# Designing a minibinder against a MoaD/ThiS family protein

A tyrosine on a surface loop, offering a broad aromatic face among arginines and lysines, marked the binding site on this MoaD/ThiS family protein from Bacillota. The starting design was a helical minibinder of 68 residues. All structures and effects described here came from a structural model, so they are plausible predictions that no experiment has checked.

Target sequence: MSVEVTYRGALPELMGLSAERVEAGTVSEVMAHIRKRYSKEAYREAKRMLIVVNGESIQLRRGYKTALSEGDRLSFLPICGGG

Starting binder sequence: SARLEAAARVARRRLRELERLVRGSPRLLRRLRDFSDSLVEMIDPDEPVEDVEIPFANFARVARAQLQ

Predicted complex (target, then binder):
Amino acid sequence: MSVEVTYRGALPELMGLSAERVEAGTVSEVMAHIRKRYSKEAYREAKRMLIVVNGESIQLRRGYKTALSEGDRLSFLPICGGG
Amino acid sequence: SARLEAAARVARRRLRELERLVRGSPRLLRRLRDFSDSLVEMIDPDEPVEDVEIPFANFARVARAQLQ
Repeated sequence: MSVEVTYRGALPELMGLSAERVEAGTVSEVMAHIRKRYSKEAYREAKRMLIVVNGESIQLRRGYKTALSEGDRLSFLPICGGG
Repeated sequence: SARLEAAARVARRRLRELERLVRGSPRLLRRLRDFSDSLVEMIDPDEPVEDVEIPFANFARVARAQLQ
């Protein structure tokens, strides 16, 4: 499945880009891609973000096992809060 | 792996706290358990506990918005 992935917050600086297309069947496969292609630091930061598929938080779906379809839009969004 | 067990203990503790928050909603309970299970599988042994706590805090925000 070819998925359009958008990175916000601290991820663009850690990864050197803010968007890319990823071949993945689940959100967890996108996470594995981040760890393998970029870094463990980017992977850790990604786990701390709000993750949205086609406008819906994965927390209201299957979490990281949420299935992805061809052309889905996946976004990593920062969460409000001091840090 | 002692560090992995520590992260699992934190996840279980947060899970129990959030179960009390959403106990009136079978759907949110299922979502919480699915999310917790999927997160724990992705934690590296050397990661700090906040890598577990922040995602659960995010769930609490989403869940509170769904409740009355």

That tyrosine was the target's Y64, and it lay against F35, S38, L39 and M42 of the binder's second helix. The acidic binder loop that followed faced the target's R35, K40, R44 and K47. The binder's third helix ran past the target's R48, I79, Q59 and L60. Each step made one or two replacements in the running best, initially the starting design, and was judged against it.

## The second helix and the charged patch

Step 1 combined R31→Y and L39→M in the second helix, and the pair was predicted to diminish binding. The binder's R31 had lain against the target's L60 and R61 and hydrogen-bonded to the L60 backbone, while its L39 had rested on the target's Y64. The variant could not be placed reliably, which left both the new contacts and each replacement's share of the loss unknown.

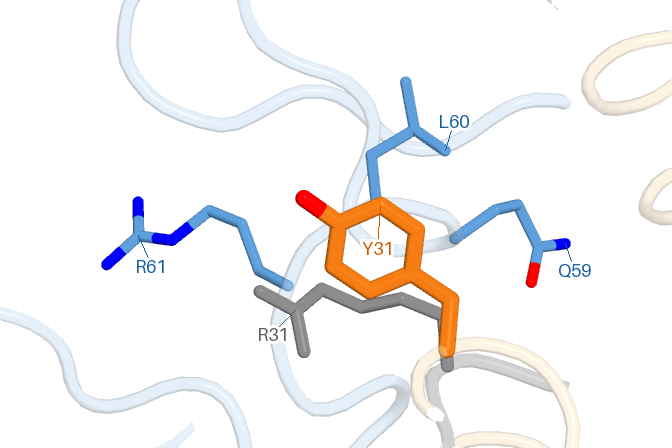
R31→Y beside the target's Q59, L60 and R61, with the old side chain in gray, the new one in orange and target residues in blue. Dashes in these pictures mark polar contacts in a single prediction; the text goes by what most predictions agree on, which may be fewer bonds.

In step 2, E50→D in the third helix left predicted binding about the same. The glutamate had only grazed the target's R48, and the shorter aspartate made no lasting contact. Apparently there had been little to lose here, and the starting design remained the running best.

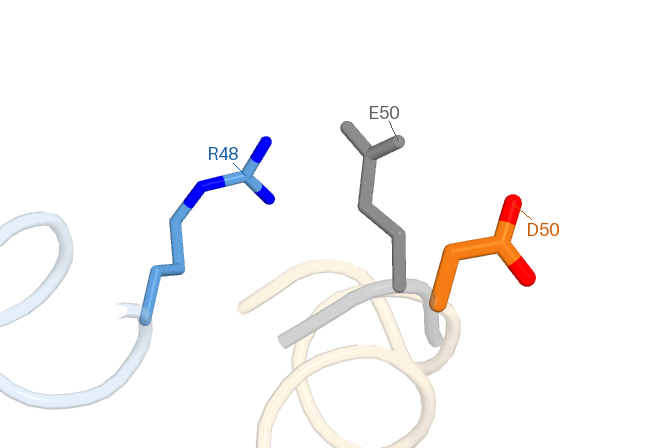
E50→D near the target's R48.

Step 3 took R31→Y alone, which was expected to hurt. The tyrosine still touched the target's L60, but gave up the hydrogen bond to its backbone and the packing on the target's R61. Elsewhere, the binder's D34 gained packing on the target's R62, and the binder's P55 lost a backbone hydrogen bond to the target's Q59. A bulky, rigid ring may have suited this spot less well than a flexible arginine.

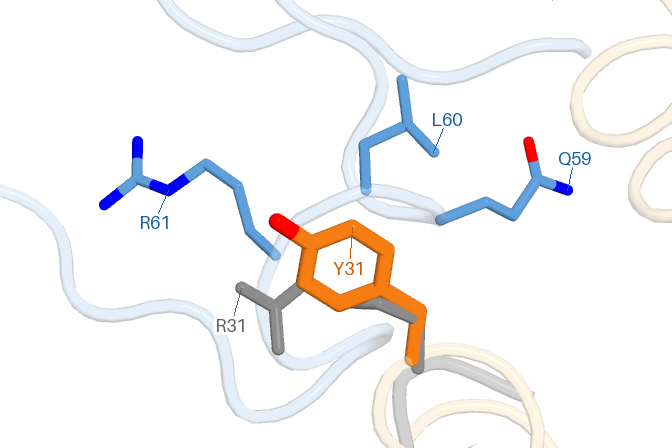
R31→Y with the target's Q59, L60 and R61.

A large drop in binding was predicted for step 4, which paired E47→R in the loop with N58→Y in the third helix. The binder's E47 had packed on the target's R44 and formed a salt bridge with its K47. The binder's N58 had touched the target's I79 and hydrogen-bonded to the backbone of its R48. No dependable arrangement emerged for the variant. Charge repulsion and crowding by the tyrosine were both possible causes.

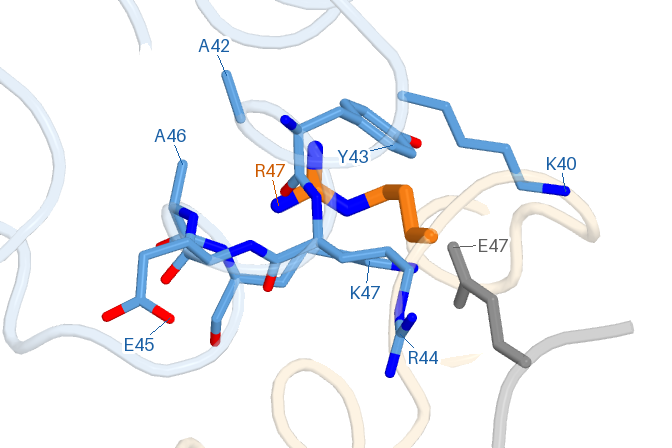
E47→R, with the variant laid onto the earlier design's pose, beside target residues including K40, R44 and K47.

Step 5 brought R31→W and M42→W into the second helix and was expected to hurt badly. The binder's M42 had nestled among the target's M31, Y43 and Y64, with backbone hydrogen bonds to the target's Y43 and K47. This replacement also came with the loss of the arginine that reached the target's L60. The variant's position was uncertain, and although either tryptophan might have been too large, neither could be singled out.

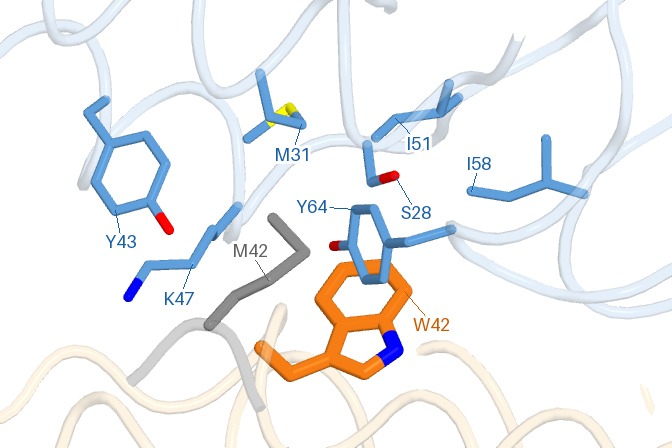
M42→W, with the variant laid onto the earlier design's pose, among target residues including M31, Y43, K47 and Y64.

E41→N, in the second helix, made no appreciable difference to predicted binding in step 6. The glutamate's salt bridge with the target's K65 disappeared, and the neutral asparagine found no steady partner. The binder's R31 also lost its hydrogen bond to the target's L60 backbone. Neither interaction seemed essential, and the running best was unchanged.

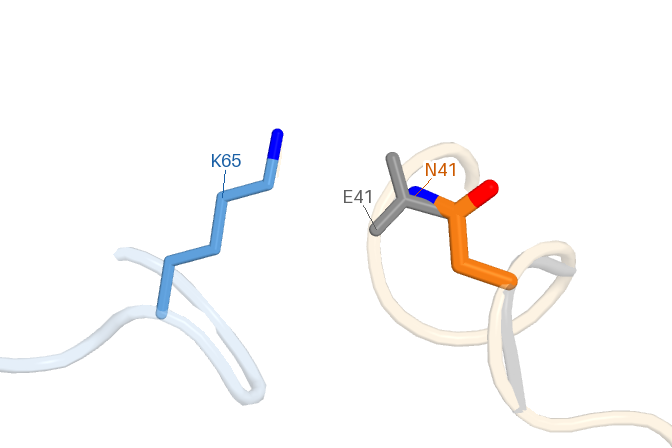
E41→N near the target's K65.

Step 7 made M42→F by itself and was predicted to diminish binding. Phenylalanine kept the position hydrophobic, yet the model could not settle on where this variant sat. A plausible inference, consistent with the tryptophan variant too, was that the space among the target's M31, Y43 and Y64 suited a slender, bendable chain better than a stiff ring.

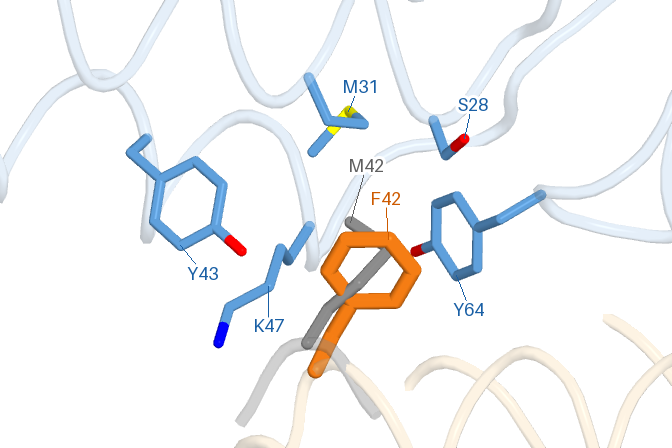
M42→F among the target's S28, M31, Y43, K47 and Y64.

## The third helix and the contacts around L60 of the target

Together, E50→Q and R61→W in the third helix were expected neither to help nor to hurt in step 8. Both original residues had been marginal, with E50 brushing the target's R48 and the binder's R61 brushing the target's I79 and C80. Now the glutamine hydrogen-bonded to R48 and the tryptophan packed on I79. The binder's S38 also reached the target's G63, and its D51 paired with the target's K47.

However, the binder's R31 lost its hydrogen bond, and salt bridges broke between binder D44 and target R35 and between binder E47 and target K47. Gains and losses may have cancelled, and neither replacement was carried forward.

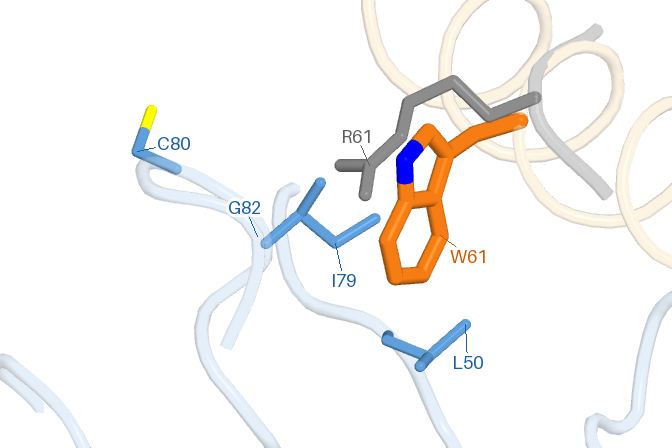
R61→W beside the target's L50, I79, C80 and G82.

For step 9, R31→T in the second helix, the model predicted diminished binding. It offered no trustworthy placement for the variant. Threonine is short and branches close to the backbone, so it may have failed to reach the target's L60 and R61; it also tends to fit helices less well than arginine.

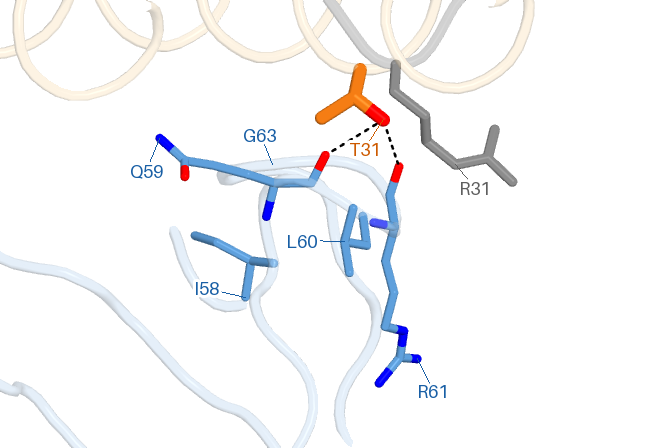
R31→T near target residues including Q59, L60 and R61.

Step 10 joined E47→R in the loop to I54→V in the third helix, a combination expected to hurt severely. The isoleucine had packed on the target's R48, but the new contacts could not be determined. As in step 4, a positive charge replaced the salt-bridge partner of the target's K47, close to its R44. That shared reversal made repulsion a reasonable suspect, though it was never tested alone.

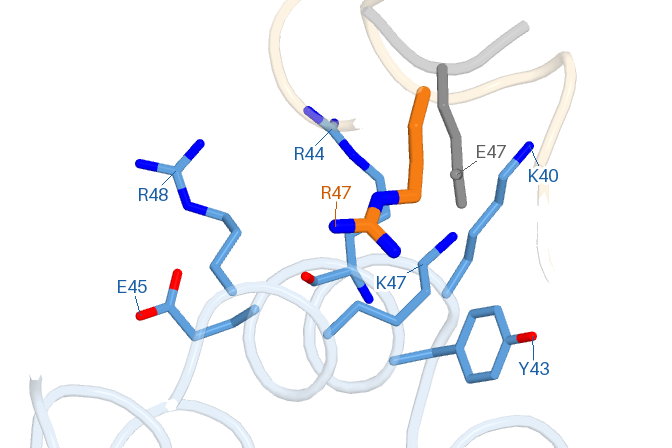
E47→R, with the variant laid onto the earlier design's pose, near target residues including K40, R44, K47 and R48.

R31→M, the replacement in step 11, was predicted to diminish binding. Methionine retained much of arginine's length and flexibility, but none of its charged, hydrogen-bonding tip. With the variant's placement in doubt, the contacts offered no explanation, though the result suggested that a flexible hydrophobic chain was not enough beside the target's L60 and R61.

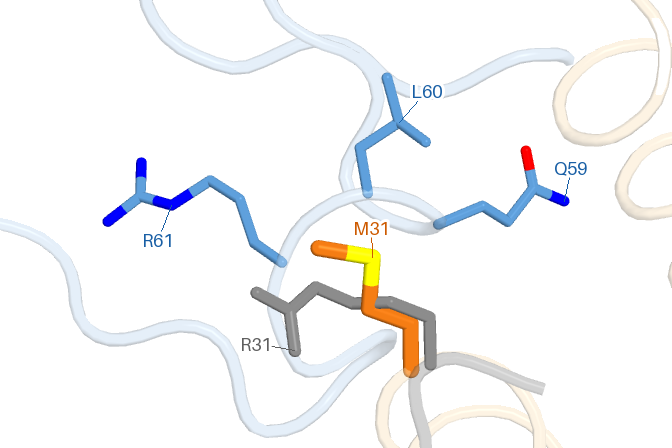
R31→M next to the target's Q59, L60 and R61.

Step 12 made N58→L in the third helix and was predicted to boost binding. Leucine gave up the asparagine's hydrogen bond to the target's R48 backbone, but kept the contact with the target's I79 and added packing on its M49. The binder's D34 and V62 gained packing on the target's R62 and Q59, respectively, while the binder's P55 lost its backbone hydrogen bond to Q59. A nonpolar side chain of moderate size probably matched these hydrophobic neighbors better than an amide did. This variant became the running best.

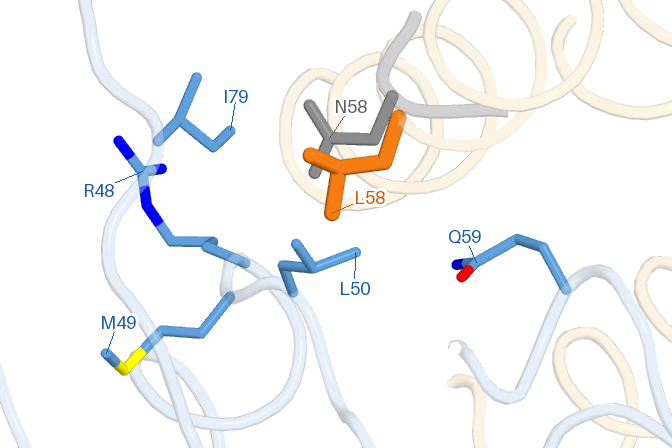
N58→L among the target's R48, M49, L50, Q59 and I79.

In step 13, E41→D in the second helix and I54→V in the third were expected to help greatly. The aspartate dropped the salt bridge with the target's K65 and only skimmed its Y43, while valine packed on the target's R48 as isoleucine had. The binder's S38 gained packing on the target's G63 and K65, and the binder's D44 lost its salt bridge with the target's K40.

Shorter side chains may have let the helices settle more closely, but these contacts did not readily explain so large a gain, and neither replacement could claim it alone. Both joined L58 in the running best.

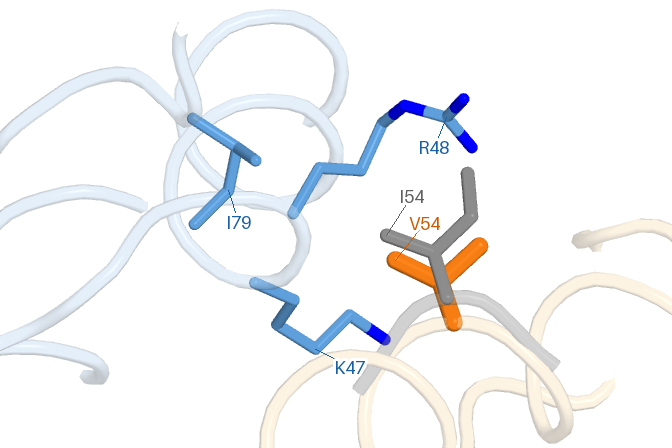
I54→V beside the target's K47, R48 and I79.

Predicted binding held roughly steady in step 14, with R31→H in the second helix. In the running best, the arginine packed on the target's L60 and R61 and now hydrogen-bonded to the R61 backbone. Histidine kept only the packing on L60, much as tyrosine had in step 3, so the contacts did not explain their different outcomes. Its smaller polar ring, or the intervening replacements, might have mattered. Arginine stayed.

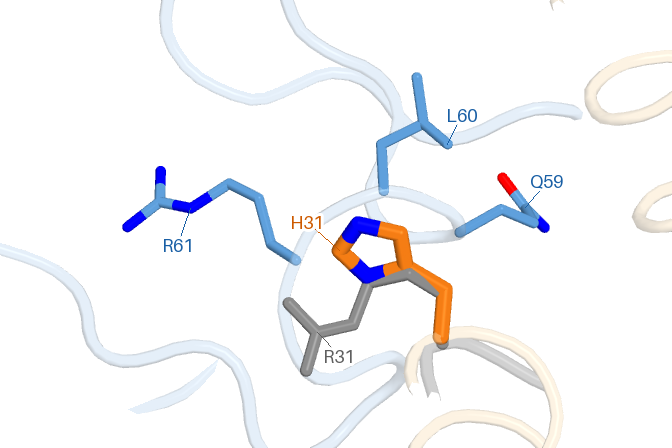
R31→H with the target's Q59, L60 and R61.

## The surfaces around I79, R44 and Q59 of the target

L58→Q in the third helix, tried in step 15, was expected to hurt. Leucine had packed on the target's I79, and glutamine touched its L50 and Q59 as well. The binder regained the salt bridge from D41 to the target's K65 and the backbone hydrogen bond from P55 to the target's Q59. It lost the packing of its R61 on the target's I79 and of its V62 on Q59. As with asparagine, a polar amide seemed a poorer match for this patch than leucine, however many neighbors it touched.

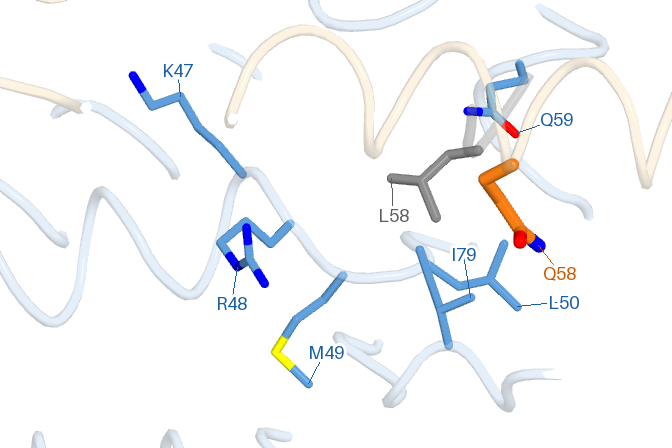
L58→Q among target residues including M49, L50, Q59 and I79.

Step 16 introduced D51→W in the third helix and was predicted to diminish binding sharply. The aspartate had formed a salt bridge with the target's R44, and the variant had no reliable placement. Removing a negative charge from this basic surface, adding a very large ring, or both could have been responsible.

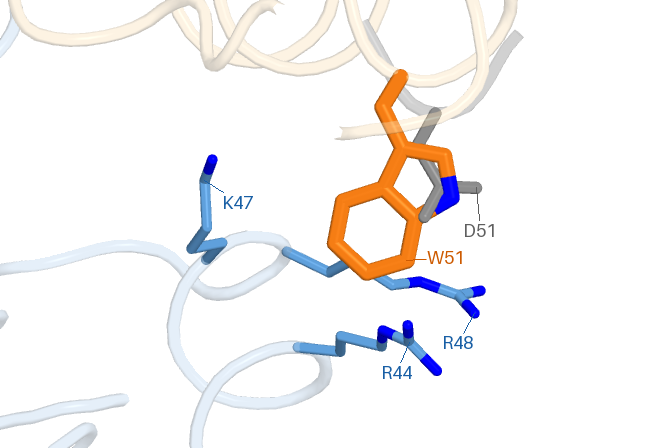
D51→W facing the target's R44, K47 and R48.

With F35→Y in the second helix, step 17 was predicted to boost binding. Phenylalanine had packed on the target's Q59 and Y64. Tyrosine no longer packed on Y64, but stayed against Q59 and formed a hydrogen bond with it. The added hydroxyl probably supplied a polar partner while the ring preserved useful packing. The replacement was carried into the running best.

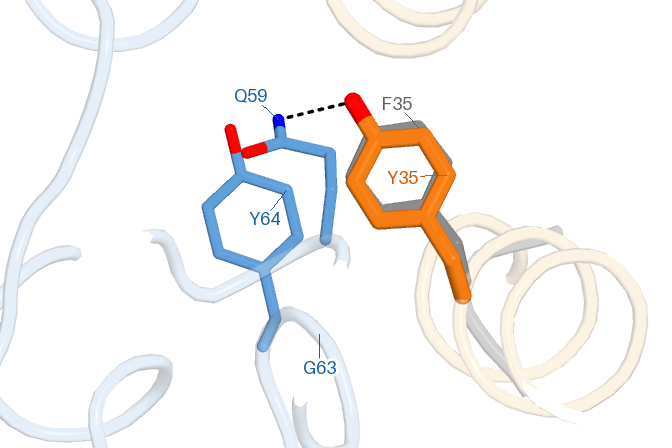
F35→Y beside the target's Q59, G63 and Y64.

## What the target wants from a binder

The best design overall carried F35→Y, E41→D, I54→V and N58→L. It was predicted to bind far better than the starting design, and its interface was modelled with confidence.

Final binder sequence: SARLEAAARVARRRLRELERLVRGSPRLLRRLRDYSDSLVDMIDPDEPVEDVEVPFALFARVARAQLQ

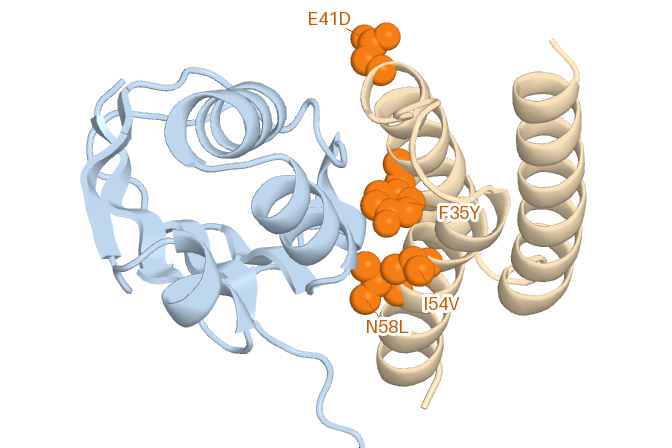
The whole final complex, with the target in pale blue, the binder in pale orange and the side chains that differ from the start as orange spheres.

Along the binder's second helix, the predictions favored S38, L39 and a flexible M42 around the target's Y64, with a tyrosine at 35 to hydrogen-bond to the target's Q59. Arginine at binder position 31 suited the target's L60 and R61, and histidine was tolerated in an improved design.

In the third helix, they favored a nonpolar leucine at 58 against the target's M49 and I79, while the binder's F59, V62 and Q66 covered the target's Q59 and L60. The shorter D41 and V54 were favored as a pair. The target's K40, K47, R44 and R48 were met by the binder's acidic D46, E47 and D51, whereas charge at binder positions 41 and 50 seemed to matter little.

The predictions argued against aromatic rings at binder position 42, amides at 58, and tyrosine, threonine or methionine at 31. They also discouraged tryptophan in place of the binder's D51 and, less certainly, a positive charge at its position 47.